User: A loop aspartate sits beside a hydrophobic patch on my target, a pyridoxamine 5'-phosphate oxidase from unclassified Alcaligenaceae.

Target: MTPTELETSFKQLMAQQRTGSLATITNQGLPYVSMAPFAIDRESAQFIIHISELAAHTRYLMQRPQASFMVCASEVPGEPVRGLPRVSYQVEATDLARGTPAWEAAEKHYLERFPNSAPILTELKDFHLFALKIVRARQVAGFGAAKTLALPDIQRWLQEPFAP

Starting nanobody: QVQLVESGGGLVQAGDSLRLACAASGITFSDYDMGWFRQAPGKEREYIARINSDGDYTYYADSVKGRYTISRDNAKNTAYLQMNSLKPEDTANYYCAAISFDFGPSGRSLYAYWGQGTQVTVSS

Numbering is sequential along each chain. How does the nanobody meet this site?

Reply: Its CDR2 and framework surround that aspartate, the target's D126, while CDR3 covers the target's P119, I120, L124 and F127. All structures and binding changes here are model predictions, not observations.

User: What does the substitution R50K do? This CDR2 arginine salt-bridges the target's D126, hydrogen-bonds to its S52 and lies against its L54.

Reply: It is predicted to weaken binding greatly, and no reliable pose emerges. Lysine keeps the charge but probably cannot bridge these partners as arginine's broad guanidinium does.

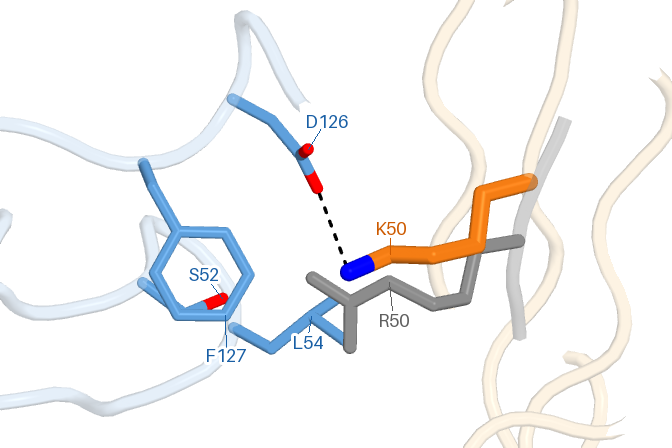
R50K near the target's S52, L54 and D126, with the old side chain gray, the new one orange and target residues blue. Throughout, dashed lines are the polar contacts of just the one model drawn; the text counts only contacts that most of the models share.

User: How about T58R, where the CDR2 threonine just grazes the target's L54?

Reply: Predicted binding is about unchanged. The arginine finds no lasting partner, suggesting a peripheral position, and the starting design stays.

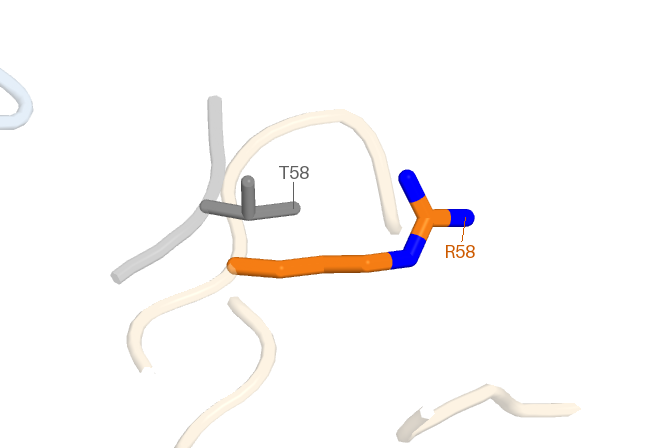
T58R, with no target residue near enough to draw.

User: What if R50N replaces the arginine bridging to the target's D126, while N52F replaces an asparagine brushing its L54?

Reply: The pair is expected to hurt badly, leaving no dependable pose. Asparagine is short and uncharged, so losing the salt bridge is a plausible cause, though the phenylalanine may contribute.

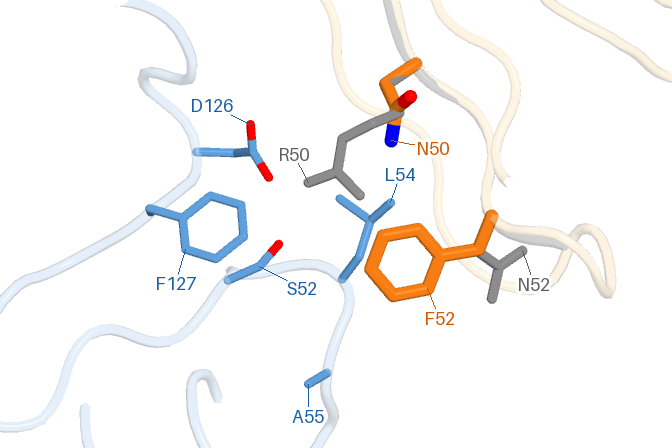
R50N and N52F overlaid on the earlier pose, near the target's S52, L54 and D126.

User: And R50K with L110S? That CDR3 leucine rests on the target's P119, I120 and L124.

Reply: This variant is predicted to bind far worse, again without a trustworthy pose. R50K alone does as much, so the serine's effect is unknown.

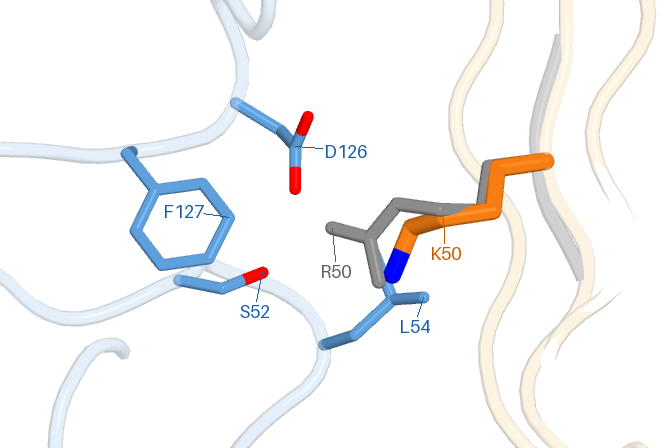
R50K overlaid on the earlier pose, near the target's S52, L54 and D126.

User: What about Y57N? The CDR2 tyrosine lies against the target's L54 and R59, hydrogen-bonding to the latter.

Reply: It is predicted to strengthen binding greatly and becomes the running best. Asparagine keeps only the L54 contact, and the binder's Y59 leaves the target's K125. Those losses don't explain the gain; perhaps the ring fits awkwardly here.

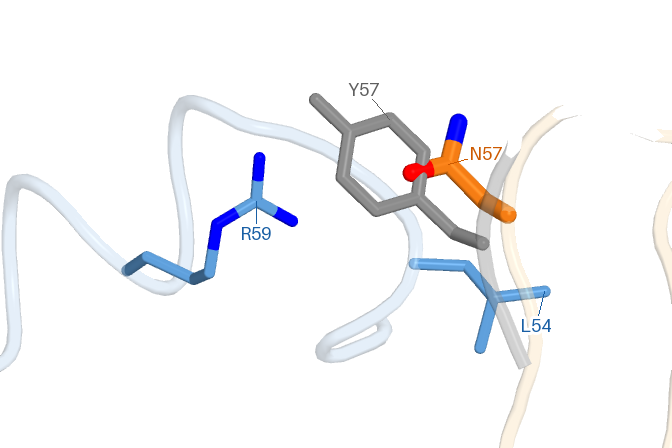
Y57N beside the target's L54 and R59.

User: With N57 in place, what does F103W do? The CDR3 phenylalanine touches the target's N116 and I120.

Reply: It is expected to make little difference and is not kept. Tryptophan holds on to I120 and trades N116 for the target's F114, apparently an even exchange.

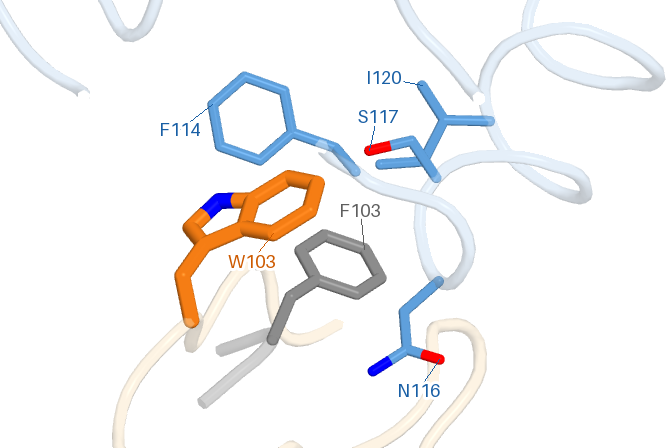
F103W among the target's F114, N116, S117 and I120.

User: And A112Y, at a CDR3 alanine with no stable target contact?

Reply: This is predicted to bind better and is carried forward. The tyrosine hydrogen-bonds to the target's E123 as the pose shifts. The binder's R45 and Y111 give up their polar links to E123, and its F103 leaves I120, while its Y59 gains the target's E53 and K125. The benefit may come from both the new bond and the reseating.

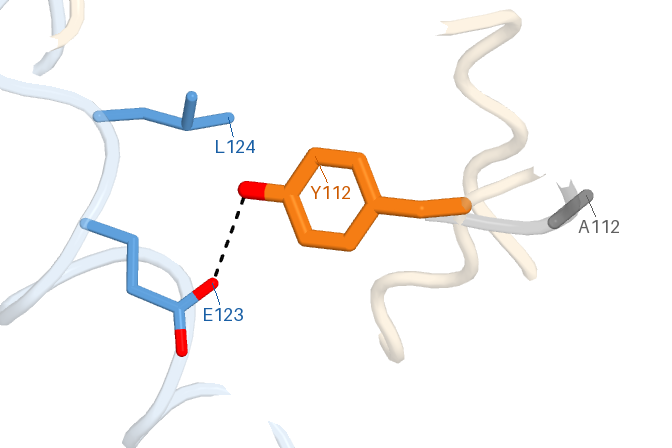
A112Y near the target's E123 and L124, with the old binder overlaid on the new pose.

User: How does L110P fare, replacing the leucine on the target's P119, I120 and L124?

Reply: It is predicted to weaken binding. Proline makes no persistent contact, the pose moves, and the binder's R50 slips off the target's L54. Proline probably lacks the reach to cover the patch, and it also constrains the backbone.

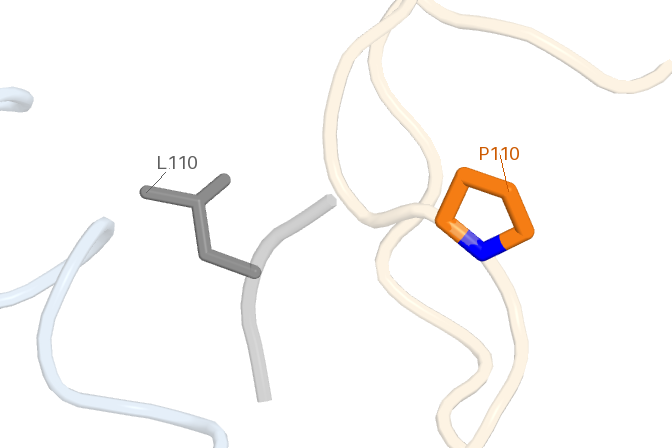
L110P with the old binder overlaid on the new pose and no target residue within drawing range.

User: Suppose N52S accompanies L110P, also changing the asparagine that skims the target's L54?

Reply: Together they are expected to hurt. The serine has no regular partner, and the proline meets the target's N116 instead of the hydrophobic patch. Leucine's lost packing is again the likely cost.

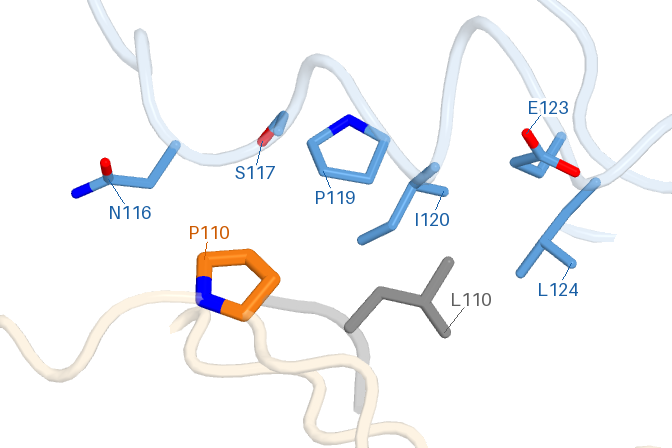
L110P near the target's N116, P119, I120 and L124.

User: What about N52S with P105W? That CDR3 proline's backbone hydrogen-bonds to the target's R18.

Reply: The pair is predicted to strengthen binding, and both substitutions join the running best. Tryptophan keeps the backbone bond and lies against R18, while serine only brushes the target's L54. An aromatic face suits arginine, which may explain the gain, but neither substitution is tested alone.

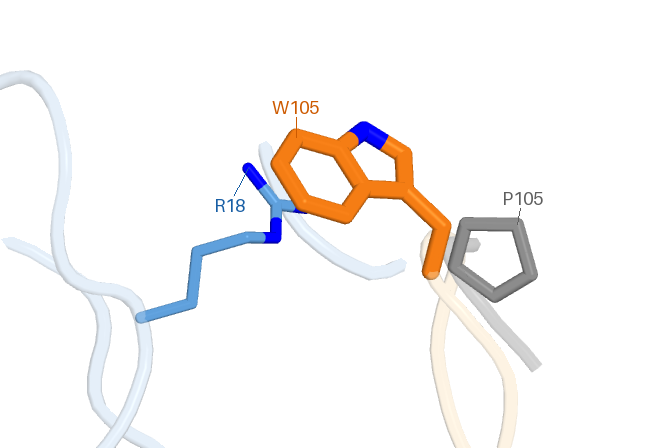
P105W beside the target's R18.

User: What happens with F103R and S109T? In CDR3, F103 now rests on the target's P37, and S109 hydrogen-bonds to its N116.

Reply: That design is predicted to bind worse. Arginine finds no firm contact. Threonine lies against N116 and bonds to its backbone, while the binder's S106 loses its hold on the target's P115 and N116. Disturbing this stretch may be the cost, but this trial cannot apportion it.

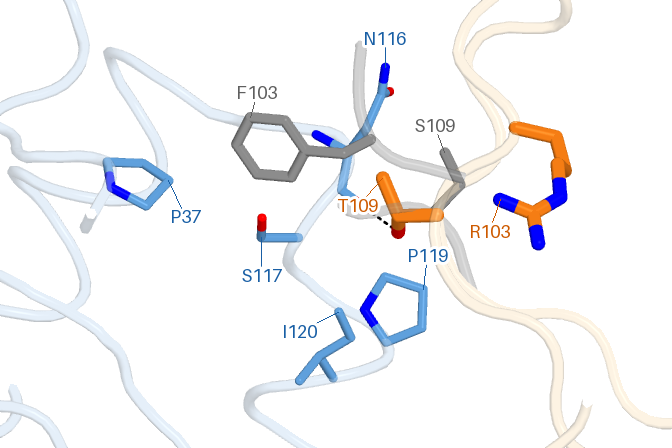
S109T and F103R near the target's P37, N116, S117 and I120.

User: And R108L with L110P? R108 in CDR3 lies on the target's I120 and F127, with a backbone hydrogen bond to its S117; L110 still covers P119, I120 and L124.

Reply: Predicted binding stays about level, so neither is adopted. Leucine preserves the arginine's contacts, suggesting they need no charge. Proline here reaches P119 and I120, though not L124, which may be why it is tolerated.

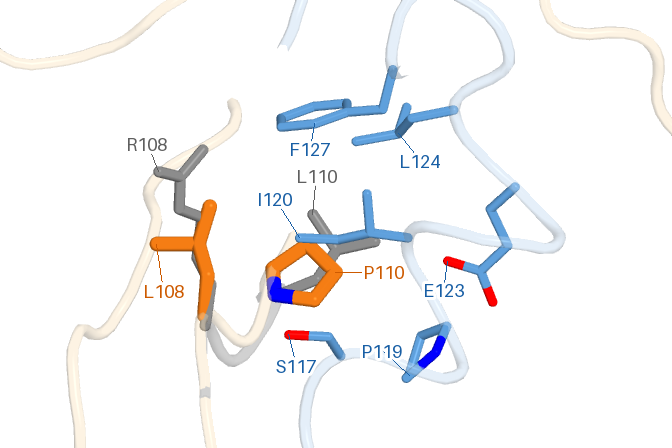
R108L and L110P by the target's S117, P119, I120, L124 and F127.

User: What if F103R joins R108L, changing the residues on the target's P37 and on its I120 and F127?

Reply: The pair is expected neither to help nor to hurt appreciably, and the running best stands. R103 has no consistent partner, while L108 keeps the target's S117 and I120 but not F127. The ring on P37 seems dispensable, at least in this combination.

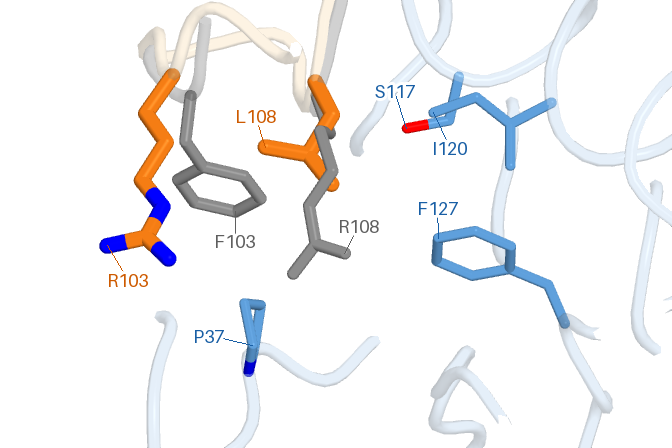
R108L and F103R near the target's P37, S117, I120 and F127.

User: How does S109T do alone, at the serine bonded to the target's N116?

Reply: It is predicted to weaken binding. Threonine still hydrogen-bonds to N116, so the contacts offer no explanation; its extra methyl may strain the loop. This substitution could account for the earlier decline alongside F103R.

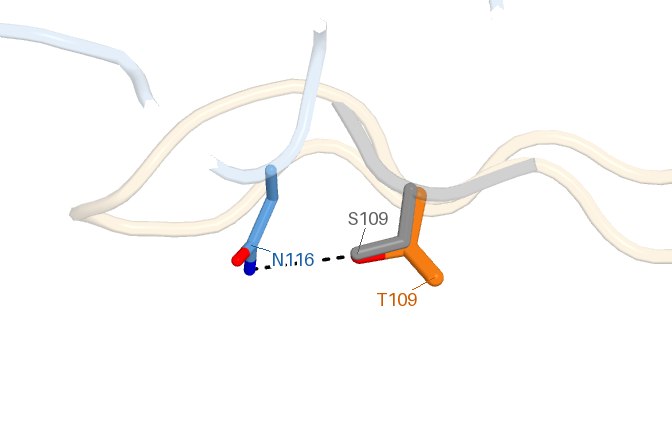
S109T beside the target's N116.

User: And L110P alone, now that W105 and S52 are in the binder? The leucine's target partners remain P119, I120 and L124.

Reply: It is expected to hurt greatly. Proline loses the patch, the pose shifts, and the binder's W105 and F103 lose their respective bond to R18 and packing on P37 of the target. Leucine probably anchors CDR3. Proline is tolerated only alongside R108L, where it stays on part of the patch.

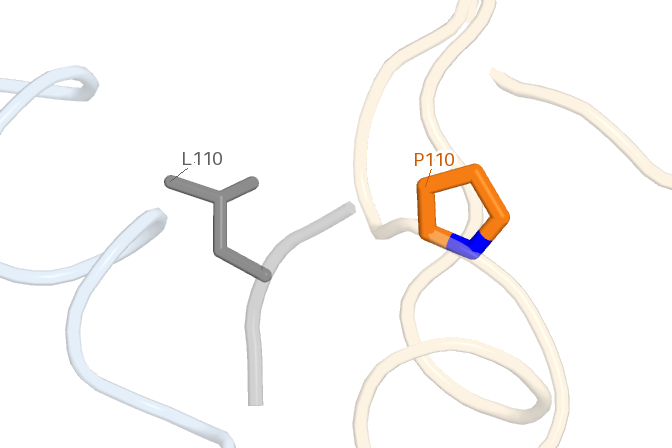
L110P with the old binder overlaid on the new pose and no target residue close enough to show.

User: What about F101N with R108I? F101 in CDR3 sits on the target's I120, L124 and F127, and R108 shares I120 and F127 while bonding to S117.

Reply: This is predicted to bind far worse. Asparagine makes no sustained contact, isoleucine only grazes the target's N116 and I120, and the binder's W105 leaves R18. Stripping the ring from a hydrophobic patch is a likely cause, but the branched isoleucine may also upset the loop.

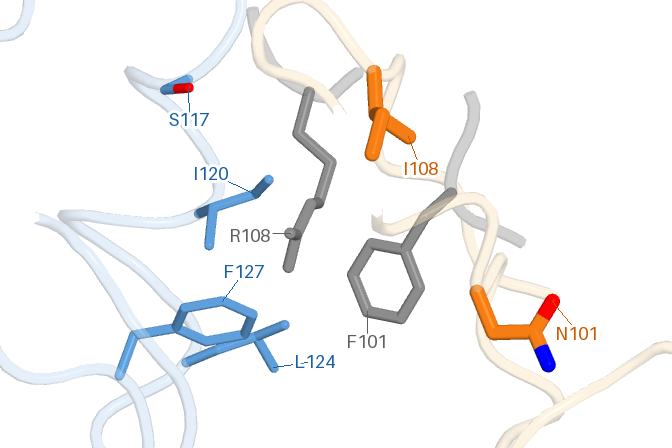
R108I and F101N near the target's S117, I120, L124 and F127.

User: Which design comes out best overall?

Reply: The one carrying N52S, Y57N, P105W and A112Y. It is predicted to bind far better than the start, with a confidently modelled interface.

Final nanobody: QVQLVESGGGLVQAGDSLRLACAASGITFSDYDMGWFRQAPGKEREYIARISSDGDNTYYADSVKGRYTISRDNAKNTAYLQMNSLKPEDTANYYCAAISFDFGWSGRSLYYYWGQGTQVTVSS

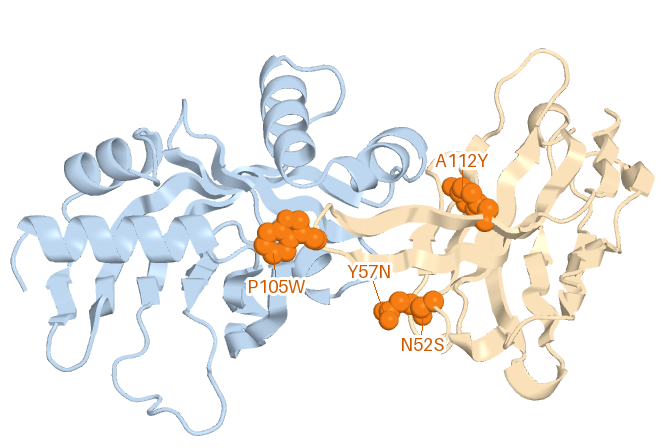
The final complex, with the target pale blue, the binder pale orange and side chains that differ from the start as orange spheres.

User: So what does this target want from a binder?

Reply: The predictions favor arginine at binder position 50, spanning the target's D126, S52 and L54, with the binder's Y47 and Y59 also against D126. They favor hydrophobic cover for the target's P119, I120, L124 and F127, supplied by the binder's F101, L110 and R108, although leucine can stand in at 108 in the pairings tried.

Around that core, they prefer asparagine to tyrosine at binder position 57, serine at 109 for the target's N116, and tyrosine at 112 for its E123. Tryptophan at 105 against the target's R18 is favored together with serine at 52. Binder positions 58 and 103 look more forgiving.

They argue against replacing the binder's R50, even with lysine, against threonine at 109, against combining F101N with R108I, and in most settings against proline at 110.